# Substitutions in an antibody Fv against a bacterial acylneuraminate cytidylyltransferase

The target, acylneuraminate cytidylyltransferase: MSAQARPKVVGIIQARMGSTRLPGKVLADIEGEPMLVRTFERSRRASSLDDLVIATTDENADAPVAELCQERGYSCFRGHPTDVLDRYYQAAKAVGAEVIVRITADCPLIDPEVVDRTVEAFLEAHPEVDFVANRWPAKRTYPIGLDVEVCSFEALERAWREAPPGYAREHVMPYLFEE

The starting Fv, numbered sequentially along each chain: VH: EVQLVESGGGLIQPGGSLRLSCVVSGFTGSTYVDSWIRQAPGKGLEWVSVILYRDYTFYADSVKGRFTISRDSSQNTLYLQMNSLRAEDTAVYYCARRDEDTTAWGQGTLVTVSS VL: DIQMTQSPSPLSASVGDRVTITCQASQDILSELNWYQQKPGKAPKLLIHDASSLEAGVPSRFSGSGSGTDFTFTISSLQPEDIATYYCQQGFNLPPTFGGGTKVEIK

Predicted complex (target, then binder):
């Protein structure tokens, strides 16, 4: 009776062309393929993910990301240029995500098993826990600290409504782990 | 040590064309972006163009449609084709290469557009 | 293209003075701003990336702060070798754009 259908788990990879250090880094070549492609293809191997979406901005400068997605048949969401929390929220809403897995575009060596373990840890602890990460600042015990963060849609929506302008909206998850 | 050497500058009349070259030596990285930046006499810096991976290019509004950035990886050379030149294009033109750790600039080449 | 507005220009100060330069972006650029130093006859040198992060080898008297549209560059105690023109440059969108520059002179 209390068994529940498994929630829809969606990975969201944020990617932008802008960078103060290396413009267009997400498209840099990694052994014949763009970095973003490497990150996407390794992430899609995670069995816990029901869908995987690249989230970029609607700025003209980010058109190359959208073009790559179209070329490779990747799902792509284009959203707010600076409100990263809104971009994640709107992308998650558009695809009906119930659990969101945040993946950064510059992780071409992302381990699908780390993604799966992080998702399963979240699912086991939810609803008591709204957020789980494999690189949580308070305690770092895992040897490969790839940036994977998991939260419920309800927690993301609450953060989207309540997070103040600035750091929390730019980095998405700070509101969740501080609360 | 990374060195960038620009060439191809000179005096040209308005409406003319020039092609600048930038030869890169001593660079060992595989991940980088290349740019042209200019500086009019006594004025500030202006980023003219950038060429990224997969040859994506971006241009300042002031030069869009007139200038074309390109490169030849086999010769480790960056180019700027400048067409329909105007007096306001008069500047020292620098090439620059950036990877994650370093930014290297050339010494610049002067382009003068005058009757 | 994103417009970057610097002030003051020019600026005169004495050795040992605190020097402050401001830069305003025409739109929100988060913290994706660089500061460059250009000495006469030389190519520019990057001092600060991401608004506040010093490049390796840059003296600690240089600092930066700000986010969004308003940014500040500070030299805590001006030295003779700091005579230069300083530029802000946004890296948020392509193409990058520079501010108009601030020439710093010793009185």
């Amino acid at each position: 009776m209390s068994a529940q259908a498994r929630p829809k788990v969606v990975g969201i990879i944020q990617a932008r062309m802008g960078s103060t250090r290396l413009p267009g880094k997400v498209l840099a070549d990694i052994e014949g393929e763009p970095m973003l492609v490497r990150t996407f293809e390794r992430s899609r191997r995670a069995s816990s993910l029901d869908d995987l979406v690249i989230a970029t901005t609607d700025e003209n400068a980010d058109a190359p990301v959208a073009e790559l997605c179209q070329e490779r048949g990747y799902s792509c969401f284009r959203g707010h240029p600076t409100d990263v929390l809104d971009r994640y929220y709107q992308a998650a809403k558009a695809v009906g995500a119930e659990v969101i897995v945040r993946i950064t575009a510059d992780c071409p060596l992302i381990d699908p098993e780390v993604v799966d373990r992080t998702v399963e840890a979240f699912l086991e602890a939810h609803p008591e826990v709204d957020f789980v990460a494999n690189r949580w600042p308070a305690k770092r015990t895992y040897p490969i600290g790839l940036d994977v963060e998991v939260c419920s849609f309800e927690a993301l929506e609450r953060a989207w409504r309540e997070a103040p302008p600035g750091y929390a909206r730019e980095h998405v998850m700070p509101y969740l782990f501080e609360e | 040590e990374v060195q960038l050497v620009e060439s191809g500058g000179g005096l040209i009349q308005p409406g003319g064309s020039l092609r600048l070259s930038c030869v890169v030596s001593g660079f060992t990285g595989s991940t980088y972006v290349d740019s042209w930046i200019r500086q009019a006499p006594g004025k500030g810096l202006e980023w003219v163009s950038v060429i990224l991976y997969r040859d994506y290019t971006f241009y300042a509004d002031s030069v869009k449609g007139r200038f074309t950035i390109s490169r030849d990886s086999s010769q480790n050379t960056l180019y700027l084709q400048m067409n329909s030149l105007r007096a306001e294009d008069t500047a020292v033109y620098y090439c620059a290469r950036r990877d994650e750790d370093t930014t290297a600039w050339g010494q610049g080449t002067l382009v003068t557009v005058s009757s | 293209d994103i417009q970057m507005t610097q002030s003051p220009s020019p600026l005169s100060a004495s050795v040992g003075d605190r020097v402050t330069i401001t830069c305003q972006a025409s739109q929100d650029i988060l913290s994706e701003l660089n500061w460059y130093q250009q000495k006469p006859g030389k190519a520019p040198k990057l001092l600060i990336h991401d608004a506040s992060s010093l490049e390796a080898g840059v003296p600690s008297r240089f600092s930066g702060s700000g986010s969004g549209t308003d940014f500040t560059f500070t030299i805590s105690s001006l030295q003779p070798e700091d005579i230069a023109t300083y530029y802000c440059q946004q890296g948020f969108n392509l193409p990058p754009t520079f501010g108009g520059g601030t020439k710093v002179e010793i009185k």

All structures and outcomes here are computed predictions that have not been verified by measurement.

## 1. Light N93Y

Light Asn93, in CDR-L3, only grazed target Glu59 and Ala61. On a quick pass, N93Y seemed neutral for predicted binding and was not kept. The tyrosine rested against Glu59, while elsewhere heavy Tyr56 gained a hydrogen bond to target Glu67 and light Asp28 lost one to target Thr82. These changes may have offset each other.

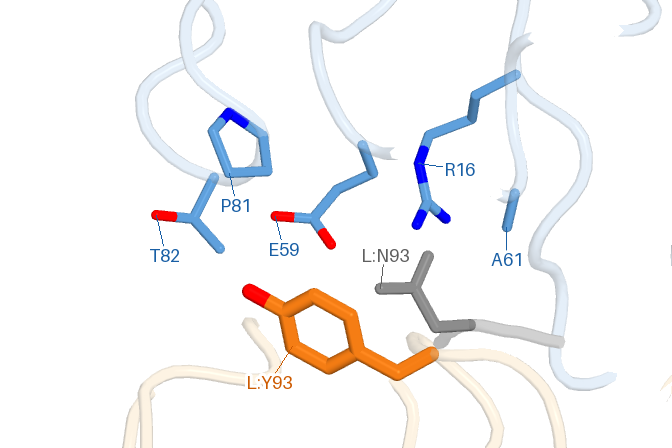
Light N93Y near target Arg16, Glu59, Ala61, Pro81 and Thr82, with the old side chain gray, the new one orange and the target's residues blue. Only one of the repeated predictions is pictured each time, with dashes for its possible hydrogen bonds; only those that persist from model to model count as bonds in the text.

## 2. Light D28K

Light Asp28, in CDR-L1, lay against target Thr82 and hydrogen-bonded to it. Compared with the best design so far, the D28K variant showed essentially unchanged predicted affinity and was set aside. Lysine kept the packing but lost the bond, suggesting that neither that bond nor the negative charge mattered much.

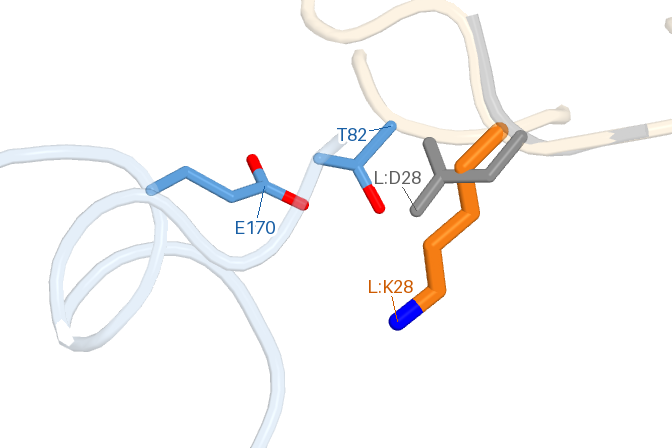
Light D28K with target Thr82 and Glu170.

## 3. Light E32T

Light Glu32, in CDR-L1, formed a salt bridge with target Arg16 and leaned on target Thr20. With E32T, the binder likely ranked alongside the best design so far, which stayed in place. Threonine still met Thr20 but gave up the salt bridge. Possibly in compensation, light Glu55 paired with target Arg21, and light Asn34 hydrogen-bonded to the Thr20 backbone.

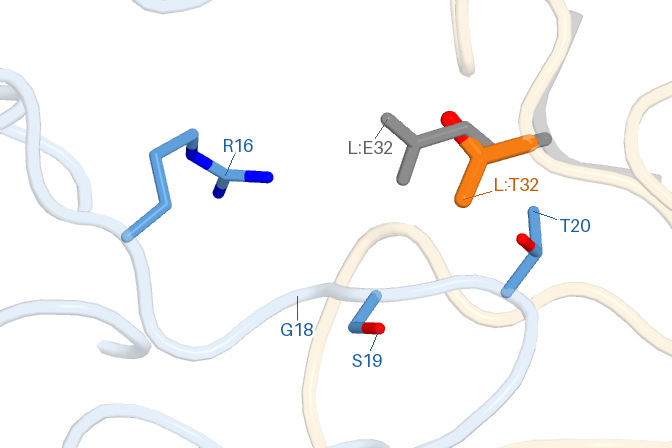
Light E32T with target Arg16, Gly18, Ser19 and Thr20.

## 4. Light E32Y

This variant put an aromatic ring in place of the same glutamate, the partner of target Arg16 and Thr20. At first look, E32Y seemed to leave predicted binding about the same, and it was not adopted. Tyrosine lay along target Gly18, Ser19 and Thr20, and the same new bonds from light Asn34 and Glu55 appeared. Since both small and large neutral residues were tolerated, the Arg16 salt bridge was probably replaceable.

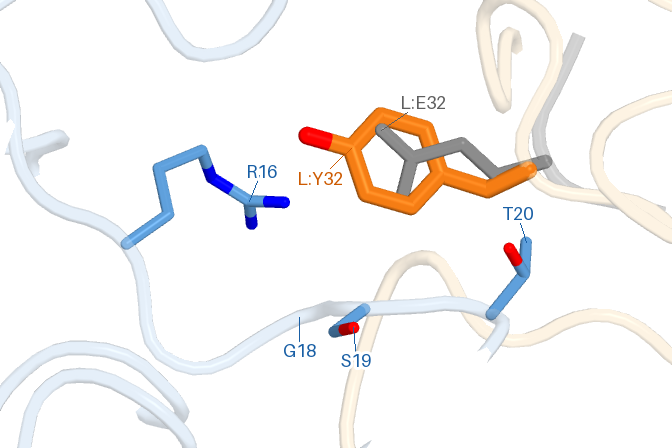
Light E32Y with target Arg16, Gly18, Ser19 and Thr20.

## 5. Light N34P

Light Asn34, at the end of CDR-L1, just brushed target Thr20. Relative to the best design so far, N34P brought a large loss of predicted affinity and was discarded. Proline made no lasting contact with the target, but losing so faint a contact hardly explains the drop. Proline lacks a backbone NH and restricts the chain's geometry, so it may have disturbed the strand supporting the loop.

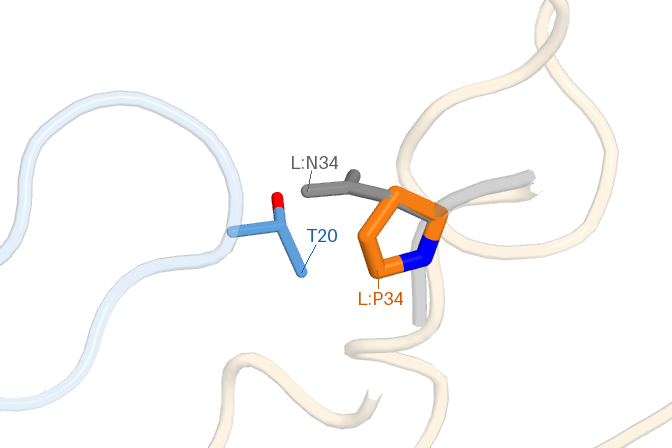
Light N34P with target Thr20.

## 6. Heavy T31N

Heavy Thr31, in CDR-H1, sat against target Leu22. With T31N, the binder likely ranked above the starting Fv, and this variant became the best design so far. Asparagine instead met target Ala28 and Asp29 and hydrogen-bonded to the Asp29 backbone, while heavy Tyr53 gained contact with target Lys25. Engaging this further stretch of the target loop plausibly accounted for the gain.

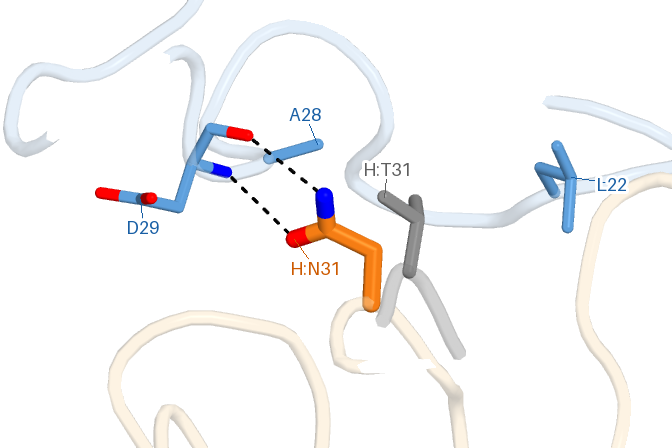
Heavy T31N with target Leu22, Ala28 and Asp29.

## 7. Heavy N31I/F58L/R98A

Heavy Asn31 held target Ala28 and Asp29, and heavy Phe58, in CDR-H2, touched target Ala61. Heavy Arg98, in CDR-H3, lay against target Arg21 and hydrogen-bonded to its backbone, bringing like charges together. On a quick pass, N31I/F58L/R98A seemed to help predicted binding, and all three substitutions were carried forward.

Heavy Ile31 nestled against target Ile30 and the helix residue Met35. Heavy Leu58 only skimmed target Met17, and heavy Ala98 lightly touched target Arg21 and Leu22. New hydrophobic packing and relief of charge repulsion are both reasonable explanations, but no substitution can be credited individually.

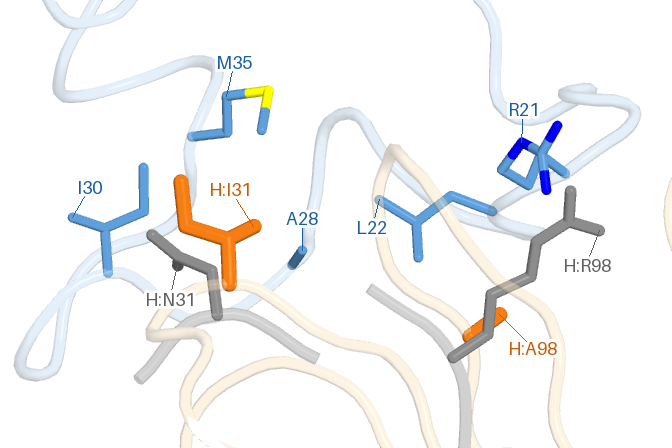
Heavy N31I and R98A with target Arg21, Leu22, Ala28, Ile30 and Met35, the old binder laid onto the new pose.

## 8. Light G91K

Light Gly91, in CDR-L3, made a main-chain hydrogen bond with the backbone of target Ser19. Against the best design so far, the G91K variant showed a steep fall in predicted affinity and was dropped. Lysine kept that bond, pressed against target Ser19, Thr20, Arg21 and Pro23, and hydrogen-bonded to the Thr20 and Arg21 backbones. The added contacts thus did not signal a better fit. A side chain here may have crowded the target loop or strained a conformation that suits glycine.

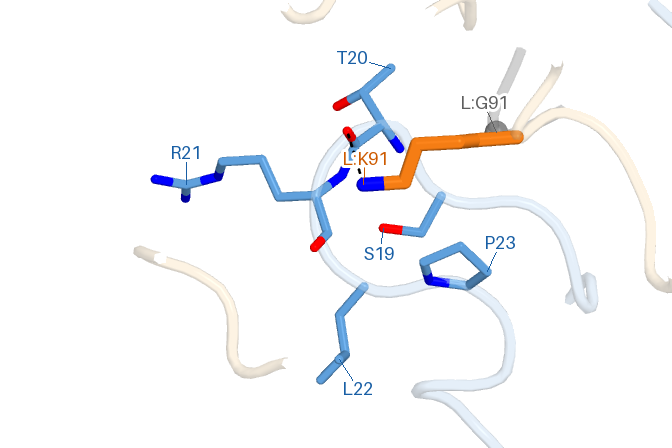
Light G91K with target Ser19, Thr20, Arg21, Leu22 and Pro23.

## 9. Heavy T57S

Heavy Thr57, in CDR-H2, had no persistent contact with the target. With T57S, the binder likely ranked above the best design so far, and it took over that role. Serine made no lasting contact either. Elsewhere, heavy Ala98 settled against target Arg21, and light Gln27 lost a hydrogen bond to target Glu59. The contacts do not clearly explain the gain, which may have been indirect.

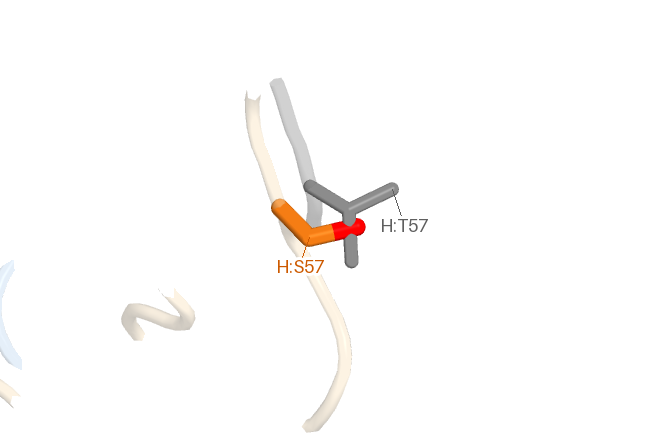
Heavy T57S, with no target residue close enough to be drawn.

## 10. Heavy Y56D

Heavy Tyr56, in CDR-H2, rested on target Leu27. At first look, Y56D seemed to hurt predicted binding badly, so tyrosine stayed. Aspartate did not engage the target. Heavy Leu52 also lost target Gly24 and Leu27, and heavy Ile31 lost target Met35, although heavy Tyr53 found new contacts. A short, charged side chain probably could not replace the ring in this hydrophobic cluster.

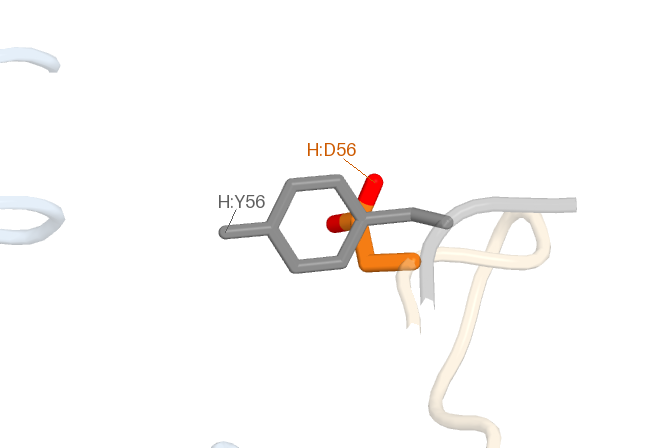
Heavy Y56D, the old binder laid onto the new pose, with no target residue close enough to be drawn.

## 11. Light H49D/G91L/L94S

Light His49, in the framework, grazed target Arg21. Light Gly91 bonded to the target Ser19 backbone, and light Leu94, in CDR-L3, covered target Met17 and Pro23. Compared with the best design so far, H49D/G91L/L94S showed a large loss of predicted affinity and was not retained.

Light Asp49 gained a salt bridge with Arg21 and a hydrogen bond to target Thr20. Light Leu91 kept the backbone bond while pressing on Ser19, Thr20 and Pro23, and light Ser94 let go of Met17 and Pro23. Crowding at 91, as suspected for G91K, or lost hydrophobic cover at 94 could have outweighed the new polar bonds.

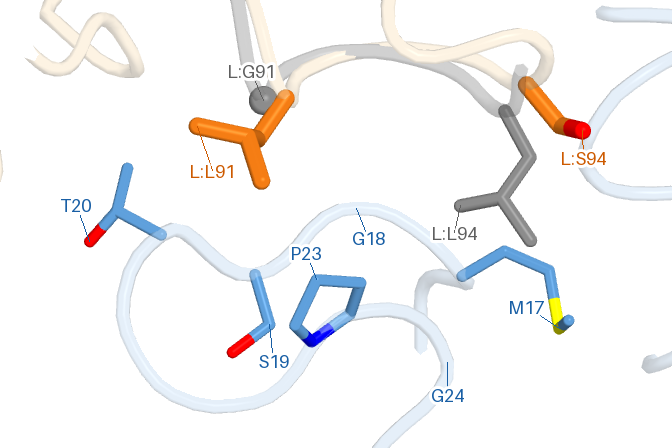
Light G91L and L94S with target Met17, Gly18, Ser19, Thr20, Pro23 and Gly24.

## 12. Light L30D/F92Y/L94F

Light Leu30, in CDR-L1, touched target Thr82 and Glu170. Light Phe92, in CDR-L3, lay against target Arg16, Pro81 and Thr82, its backbone bonding to Arg16. Light Leu94 covered target Met17 and Pro23. With L30D/F92Y/L94F, the binder likely ranked below the best design so far, and none of these substitutions was kept.

Light Asp30 hydrogen-bonded to target His171 but sat near the like charge of Glu170. Light Tyr92 held Arg16 while losing Pro81 and Thr82, and light Phe94 kept the leucine's partners and added target Gly24. Repulsion and lost packing around Thr82 are possible causes, though neither was isolated.

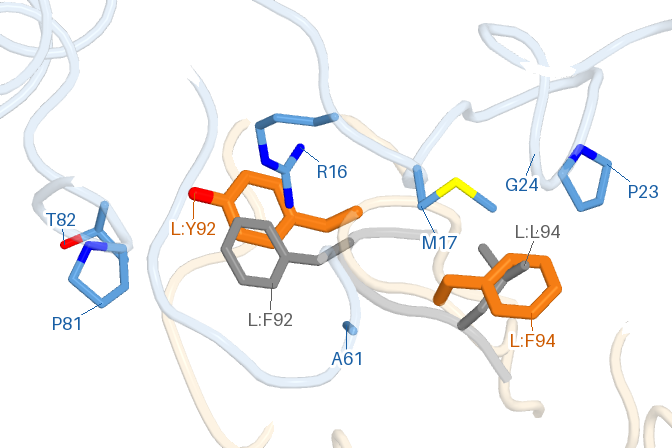
Light F92Y and L94F with target Arg16, Met17, Pro23, Gly24, Pro81 and Thr82.

## 13. Light L30D/G91S/F92N

Light Leu30 and Phe92 together covered target Thr82 and nearby residues, while light Gly91 bonded to target Ser19. On a quick pass, L30D/G91S/F92N seemed to weaken predicted binding greatly, and it was set aside.

Light Asp30 made no lasting contact. Light Ser91 and Asn92 only skimmed the target, losing the backbone bonds to Ser19 and Arg16, and heavy Arg54 lost its salt bridge with target Glu33. Small polar residues apparently could not maintain this patch, but their individual effects are unknown.

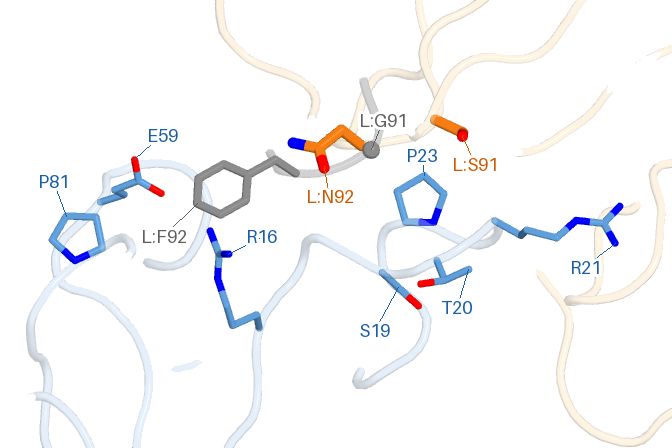
Light F92N and G91S with target Arg16, Ser19, Thr20, Arg21, Pro23 and Pro81.

## 14. Heavy Y53N with light G91P/F92W

Heavy Tyr53, in CDR-H2, made a main-chain hydrogen bond with target Leu27 and lay across Leu27, Asp29, Glu33 and Pro34. Light Gly91 bonded to target Ser19, and light Phe92 met target Arg16, Pro81 and Thr82. Relative to the best design so far, this variant showed a large loss of predicted affinity and was discarded.

Heavy Asn53 hydrogen-bonded to the Leu27 backbone but packed only against Asp29, and heavy Arg54 again lost Glu33. Light Pro91 kept its backbone bond and pressed on target Ser19, Thr20 and Pro23. Light Trp92 preserved the phenylalanine's contacts and added a hydrogen bond to target Glu59. The lost ring at heavy 53 and the replaced glycine are plausible, but unseparated, causes.

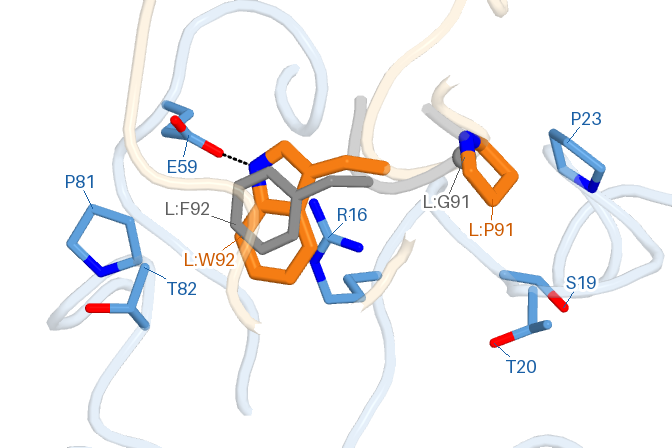
Light F92W and G91P with target Arg16, Ser19, Thr20, Pro23, Glu59, Pro81 and Thr82.

## What the predictions favor against this target

The best design overall was variant 9, carrying heavy T31I/T57S/F58L/R98A and an unchanged light chain. It was predicted to bind far better than the starting Fv, with a confidently modelled interface.

Its sequence: VH: EVQLVESGGGLIQPGGSLRLSCVVSGFTGSIYVDSWIRQAPGKGLEWVSVILYRDYSLYADSVKGRFTISRDSSQNTLYLQMNSLRAEDTAVYYCARADEDTTAWGQGTLVTVSS VL: DIQMTQSPSPLSASVGDRVTITCQASQDILSELNWYQQKPGKAPKLLIHDASSLEAGVPSRFSGSGSGTDFTFTISSLQPEDIATYYCQQGFNLPPTFGGGTKVEIK

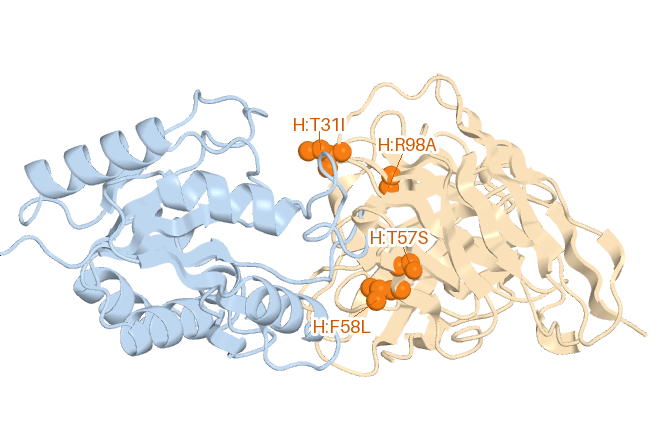
The whole final complex, with the target pale blue, the binder pale orange and the side chains that differ from the start as orange spheres.

The modelled interface centered on the target's loop residues between Arg16 and Pro34. On the heavy chain, the predictions favor hydrophobic or aromatic side chains: Ile31 against target Ile30 and Met35, and Leu52, Tyr53 and Tyr56 around target Leu27. They also favor serine at heavy 57, for unclear reasons, and a small neutral residue at heavy 98 beside target Arg21, though that change was tested only in combination. Heavy Arg54 and Glu100 supplied salt bridges to target Glu33 and Lys25 but were never varied.

On the light chain, the predictions favor glycine at 91, since every variant replacing it fared far worse, although only lysine was tested alone. Combined substitutions tentatively support keeping hydrophobic Leu30 and Phe92 over target Thr82, and Leu94 over target Met17 and Pro23. Light 28, 32 and 93 tolerated the changes tried, without gain. The clearest things to avoid are proline at light 34, aspartate at heavy 56 and a bulky side chain at light 91, even when it adds contacts.